The starting design was a 65-residue helical minibinder set against a transglutaminase-like domain-containing protein from a Lentisphaerota bacterium.

Target sequence: MEGVKTRLPATIAKVLLAAAIVLPHGAQAGGEENGRAVHSVGWFRRHFGRLTWEEIVNCSESPRDVAAFVGRQVRYEQDEGDEWSNGRTVMERGYGDCEDYAAAVVELCREKGFDARFLVFFDAEHQAGHAVAAGEWRGRMWVSSNGAFAQVRSFEEIRRVVARELGVRPSAVVQIPESAVRAMRVAEKTR

Starting binder: DLEKTFEELQEIYKNYEGPSEEFKEAYEKFKKEMNSTDDDNVKYEAIYDFVMSLAKEKMEKEEQQ

Co-folded model of the target and the binder:
């Protein structure tokens, strides 16, 4: 059950609720544009289809749901350049690195009204930055990295989760400003 | 951008308790380099070096515990 990101009972309940309330056949419920205004998603699309930004916001009941949709729809791709991409661009193009995953999760969460923040760490052993999304939901803290999701007891535990994911000692992982990671990347290129 | 990064790293140092003498020296060097030039490449290098010093400081402190 934990391995199923879609949470079938909630998905089934959503589909039944949407069918029970309104089945507008071209109605004004914002269903005319390429899914931007669509507020309900059928079972098949929820589990196997690509959802729009707005559909993900509407269908997500938790930060875990957001992370699951992002992880399913975004392919990891490293070293694509130095371009900063917002979450909408990431979800539209369907690939990104750790910063792109984190941006998408944070921005989707915030649009839904979930607490979410972008955290950046420097991995001193690999001399690389790593970005995650994190927040608090229903009295529990969480972290999402590259489409994975975990509950944690504190923001300090996030550093240990990052260290374990990267295969390094926790002491090698330091939280730093996002701008510092970008500056370090520039310095590496000019060497 | 570089000004914001400089301010953020200074705040991190300011809130850091019990810096080693080596880390204090790294911070003073960092401030001097950031303030003494308009060359962005020198500033990028100073930021890199300071972040490496911060990582070293934290690793050594945690290993002592």
């Amino acid at each position: 059950m934990e391995g199923v990101k879609t949470r079938l009972p909630a998905t089934i309940a959503k589909v039944l609720l949407a069918a029970a309330i309104v089945l507008p056949h071209g109605a004004q419920a914002g269903g005319e544009e390429n899914g931007r205004a669509v507020h309900s998603v059928g079972w098949f699309r929820r589990h196997f289809g690509r959802l729009t930004w707005e559909e993900i916001v509407n269908c997500s009941e938790s930060p875990r749901d957001v992370a699951a949709f992002v992880g399913r729809q975004v392919r990891y791709e490293q070293d694509e350049g130095d371009e900063w991409s917002n979450g909408r661009t990431v979800m539209e193009r369907g690939y990104g690195d750790c910063e792109d995953y984190a941006a998408a999760v944070v921005e989707l969460c915030r649009e839904k009204g979930f607490d979410a923040r972008f955290l950046v760490f420097f991995d001193a052993e690999h001399q690389a930055g790593h970005a995650v999304a994190a927040g608090e939901w229903r009295g529990r803290m969480w972290v999402s990295s590259n489409g994975a999701f975990a509950q944690v007891r504190s923001f300090e535990e996030i550093r240990r989760v990052v260290a374990r994911e990267l295969g390094v000692r926790p002491s090698a992982v330091v939280q730093i400003p996002e701008s510092a990671v970008r500056a370090m990347r520039v310095a590496e290129k000019t060497r | 951008d570089l000004e914001k990064t400089f301010e953020e790293l200074q705040e991190i140092y300011k809130n850091y308790e019990g810096p080693s003498e080596e880390f204090k020296e790294a911070y003073e060097k960092f401030k001097k380099e950031m303030n003494s030039t308009d060359d962005d490449n020198v500033k990028y290098e100073a930021i890199y070096d300071f972040v490496m010093s911060l990582a070293k400081e934290k690793m050594e402190k945690e290993e002592q515990q």

Helix 3 supplied most of the interface. Its Y44, I47, Y48, V51 and M52 covered a largely nonpolar surface around target F122, I176, A180, A183, M184 and A187, while its L54, K58 and M59 lay along target S171 to V174. Binder E45 and D49 paired with target R191, and binder E62 and E63 with target R159 and R169, respectively. From helix 1, T5, E8, L9 and I12 met the target around P177 to A180.

All structures and effects described here came from computation, not experiment. Each round mutated the best design so far, called the baseline.

Round 1 tried Y44→S, and the complex was predicted to be about as tight as the baseline's. Serine kept the tyrosine's contacts with target A183 and V186 but not A187, suggesting that the ring was dispensable. The mutation was not kept.

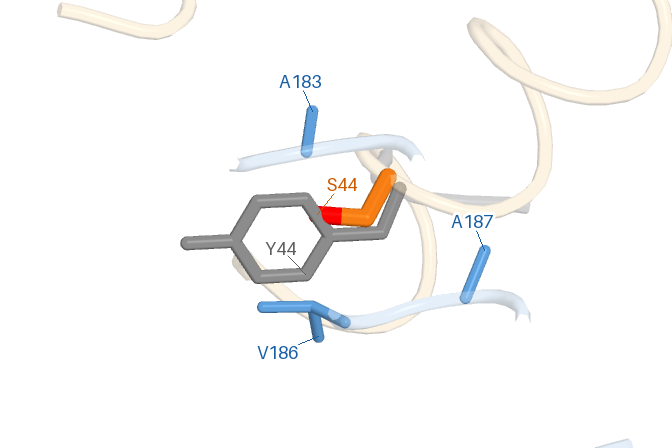
Y44→S beside target A183, V186 and A187, with the old side chain gray, the new one orange and target residues blue. In every panel, a dashed line is a polar contact in that particular model; the text counts only contacts that most of the models share.

After Y48→L in round 2, the binder showed a large loss in predicted affinity. The tyrosine had hydrogen-bonded to target Q127 and rested against M184, A187 and R191. Leucine offered less reach and no hydroxyl, a plausible cause, although the variant could not be placed reliably on the target.

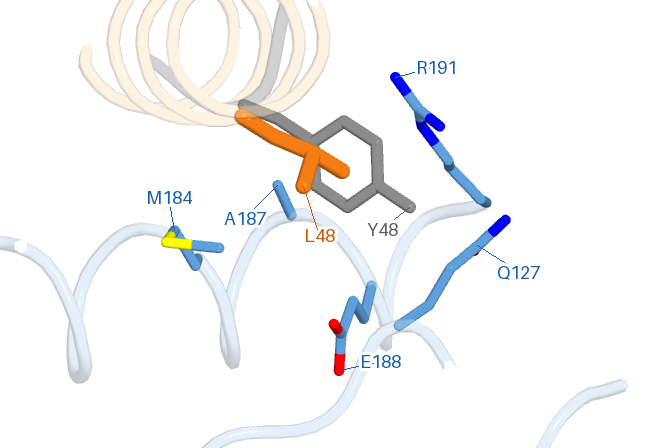
Y48→L among target Q127, M184, A187, E188 and R191.

Round 3 combined D39→S and K58→N, and modelled binding was stronger. Binder position 39, in a loop, made no lasting target contact with either residue. At 58, a lysine lying against target V174 became an asparagine that only grazed S171 and V174. Removing a positive charge near target arginines may have helped, but neither mutation was tested alone. Both entered the baseline.

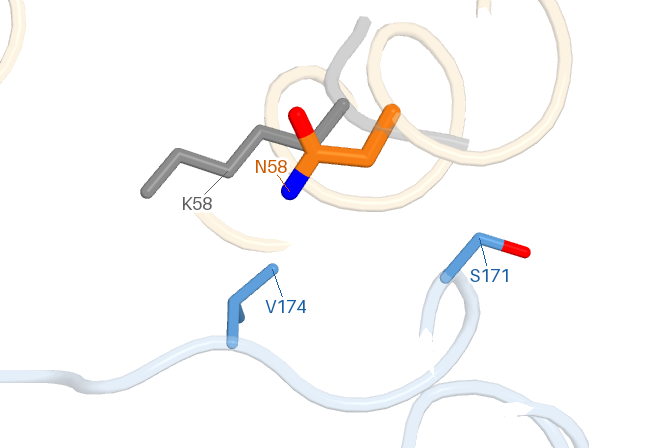
K58→N near target S171 and V174.

With M59→E in round 4, the complex was likely no different in computed strength. Glutamate still touched target S171 but gave up methionine's contact with A172, apparently at little net cost. The baseline kept M59.

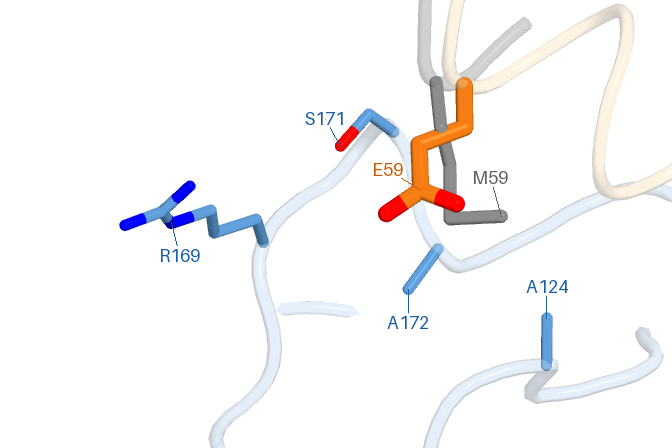
M59→E near target A124, R169, S171 and A172.

Round 5 introduced I47→R, and expected affinity fell sharply. The isoleucine had sat against target A183, and no dependable bound arrangement emerged for arginine. A long, charged side chain probably could not be accommodated on this nonpolar stretch of target helix.

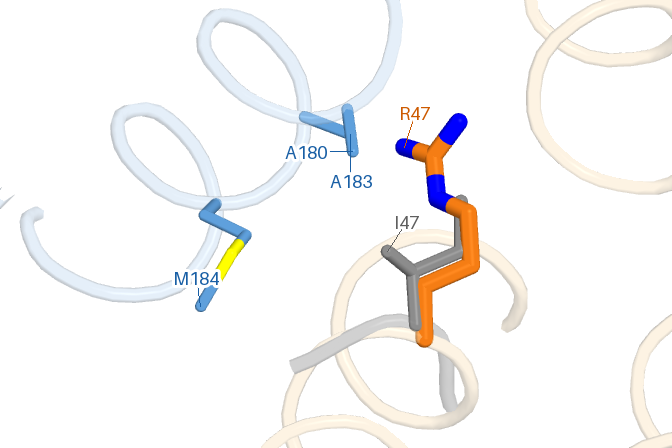
I47→R laid onto the earlier design's pose, with target A180, A183 and M184.

Binding after E57→D in round 6 was predicted to be stronger. Neither acid at this helix 3 position engaged the target steadily, so direct contacts did not explain the gain. Nearby, binder A55 gained contact with target F122, binder M59 reached target A124, and binder N58 hydrogen-bonded to the backbone of target S171, perhaps because the helix settled differently. D57 was carried forward.

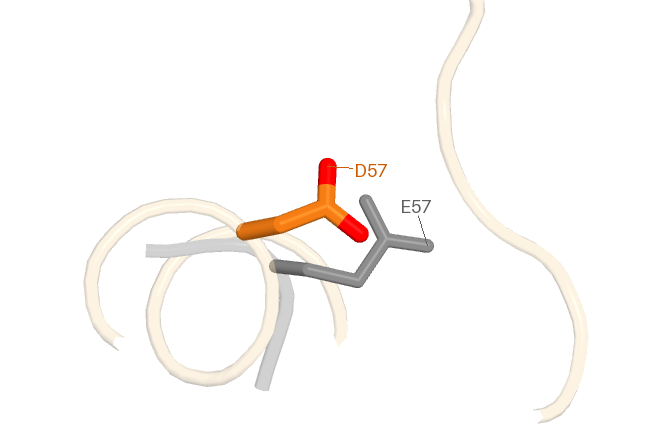
E57→D, with no target residue close enough to be drawn.

In round 7, the binder bearing Y44→R formed a complex modelled as about equal in strength to the baseline's. Like serine, arginine held on to target A183 and V186 and lost A187. It was not adopted.

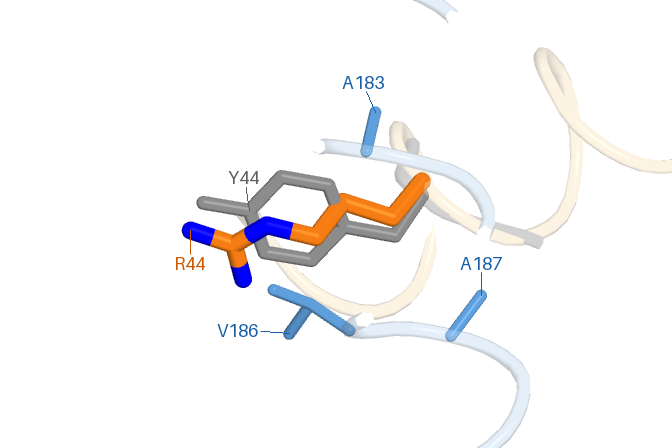
Y44→R beside target A183, V186 and A187.

After N58→W in round 8, the binder lost predicted affinity. Tryptophan kept the bond to the target's S171 backbone, added one to that of V173, and leaned on R159 and V174. However, binder M59 lost contact with target S171, and binder E62 lost its salt bridge to target R159. The bulky ring may have crowded its neighbours.

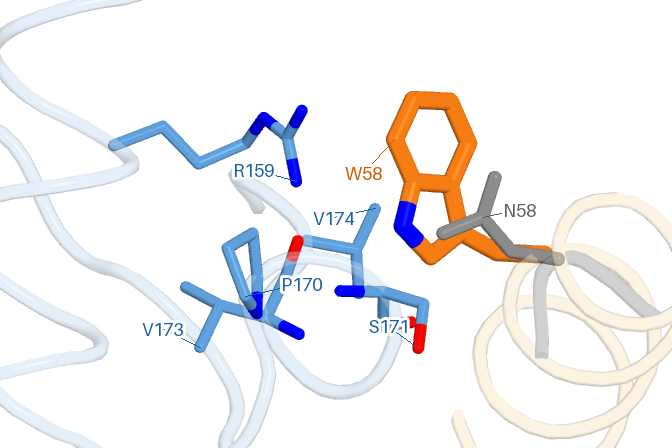
N58→W among target R159, P170, S171, V173 and V174.

Round 9 tried M59→K, and computed binding was about the same. Lysine retained target S171, lost A124 and A172, and brought its positive charge close to target R169. With either charge tolerated, this position seemed undemanding, and the baseline stood.

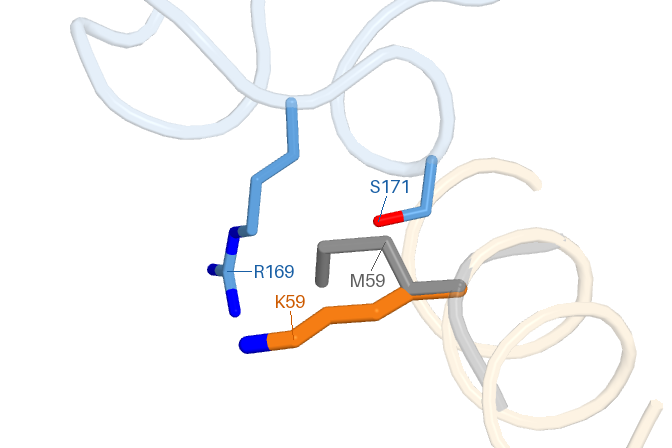
M59→K near target R169 and S171, with the old binder laid onto the new pose.

Round 10 paired L9→W with E62→L, and the complex was predicted to be far looser. On helix 1, tryptophan added target I176 to the leucine's contacts with P177 and A180. Binder L62 still touched target S171 but could not form a salt bridge with R159. Extra bulk at position 9 may have disturbed the fit, though the two effects were not separated.

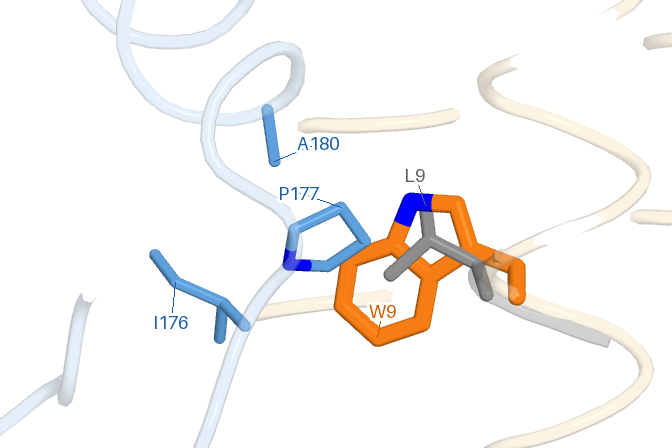
L9→W near target I176, P177 and A180, with the old binder laid onto the new pose.

After I12→S in round 11, expected affinity was on a par with the baseline. This helix 1 isoleucine had only skimmed target Q175, I176 and P177, and serine just brushed P177, so there was probably little to lose. The binder kept I12.

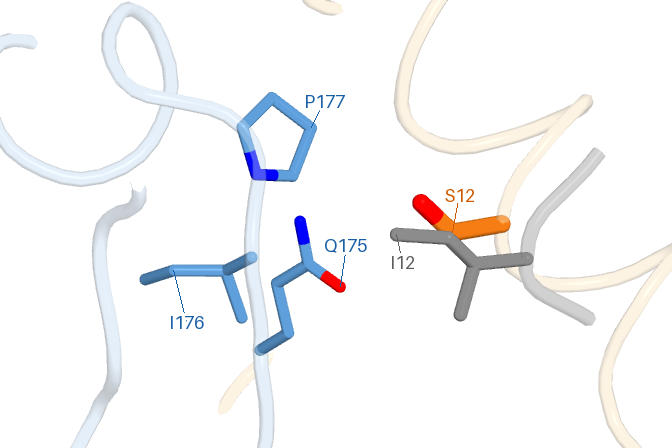
I12→S near target Q175, I176 and P177.

Round 12 combined E8→F and E62→F, and modelled binding was essentially unchanged. The rings kept the glutamates' respective contacts with target P177 and S171, but lost the hydrogen bond to target S179 and the salt bridge to R159. Neither was retained. This tolerance for losing E62 cast suspicion on L9→W in round 10, without proving it responsible.

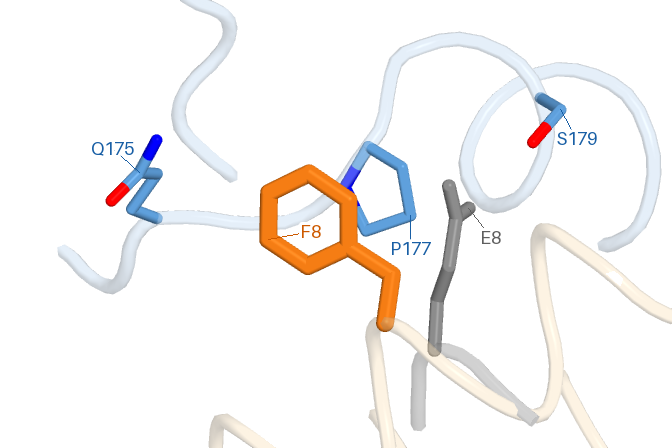
E8→F near target Q175, P177 and S179.

With Y44→V in round 13, the predicted complex was looser. Valine touched target A183, V186 and A187 just as tyrosine had, so the contacts offered no explanation. Since serine and arginine were tolerated, valine's β-branching may have sat poorly in this helix.

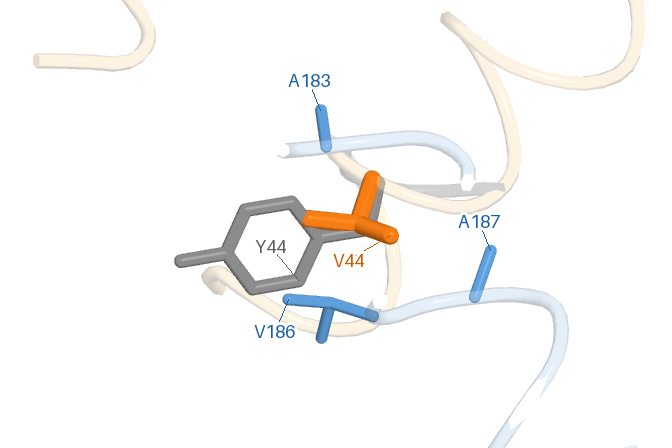
Y44→V beside target A183, V186 and A187, with the old binder laid onto the new pose.

After N58→Q in round 14, the binder gained computed affinity. Asparagine had hydrogen-bonded to the target backbone at S171, whereas glutamine, one methylene longer, reached it at both S171 and V173. Binder L9 and I12 also gained contact with target I176, and binder E62 traded its salt bridge for a hydrogen bond to target S171. Tryptophan had bonded to the same backbone sites, so glutamine's advantage probably lay in doing so without the bulk. Q58 joined the baseline.

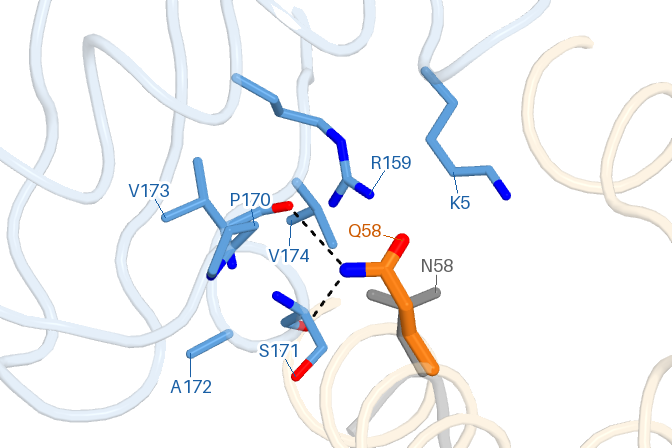
N58→Q among target R159, P170, S171, A172, V173 and V174.

Round 15 tried K32→S with Y44→R, and predicted binding stayed about level. Position 32, on binder helix 2, had no persistent target contact before or after, and arginine again kept target A183 and V186 while losing A187. The baseline was unchanged.

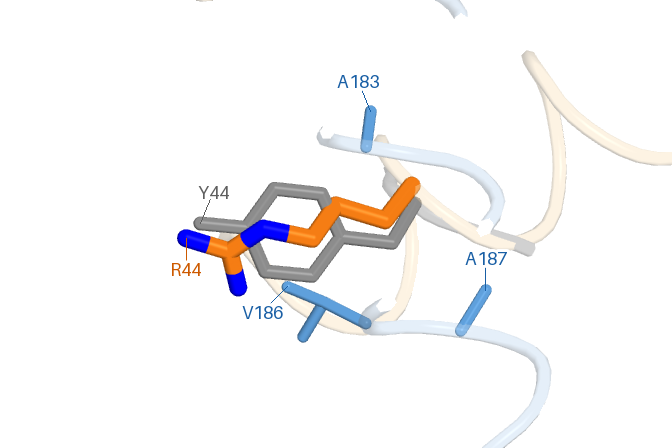
Y44→R with target A183, V186 and A187.

In round 16, the binder bearing Y44→R and M52→L formed a complex expected to be about as tight as the baseline's. Arginine behaved as before, and leucine preserved methionine's contact with target F122 but not M184, suggesting that another nonpolar side chain could serve there. Neither mutation was kept.

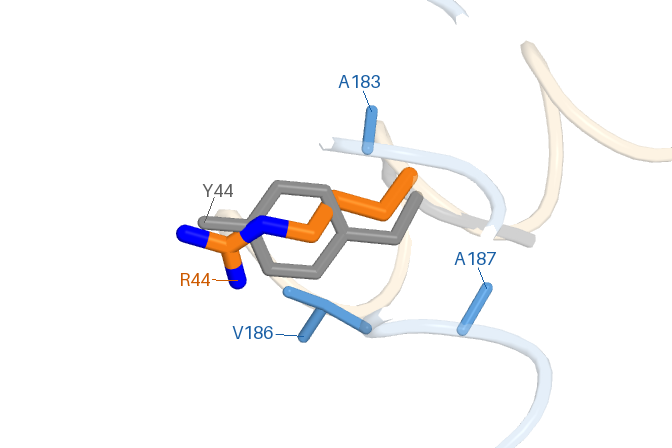
Y44→R next to target A183, V186 and A187.

The best design was therefore that of round 14, carrying D39→S, E57→D and K58→Q. It was predicted to bind far better than the starting design, with a confidently modelled interface.

Final binder: DLEKTFEELQEIYKNYEGPSEEFKEAYEKFKKEMNSTDSDNVKYEAIYDFVMSLAKDQMEKEEQQ

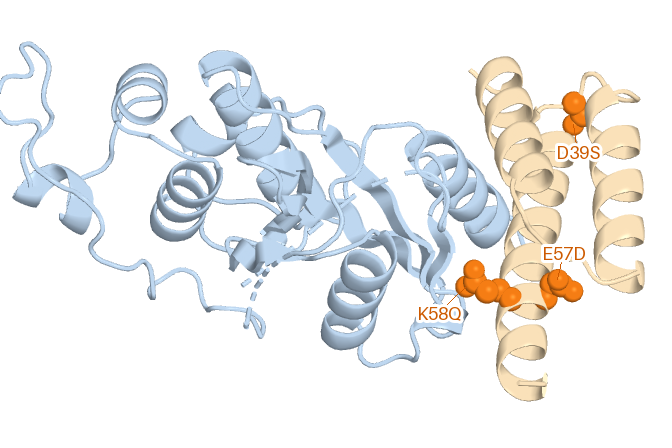
The whole final complex, with the target pale blue, the binder pale orange and side chains that differ from the start as orange spheres.

Taken together, the predictions favored a binder helix with a nonpolar residue such as isoleucine at 47, facing target A180 and A183, and tyrosine at 48, reaching target Q127 and M184. At binder position 58, they favored a slender polar side chain long enough to bond to the target backbone at S171 and V173, with aspartate beside it at 57. Binder V51 and L54 and the salt bridges to target R191 and R169 were also part of the final interface, but were never mutated.

Binder positions 8, 12, 52, 59 and 62 accepted at least some substitution, as did 44, except for valine. The predictions argued against arginine at 47, leucine at 48, tryptophan at 58, and tryptophan at 9 combined with leucine at 62.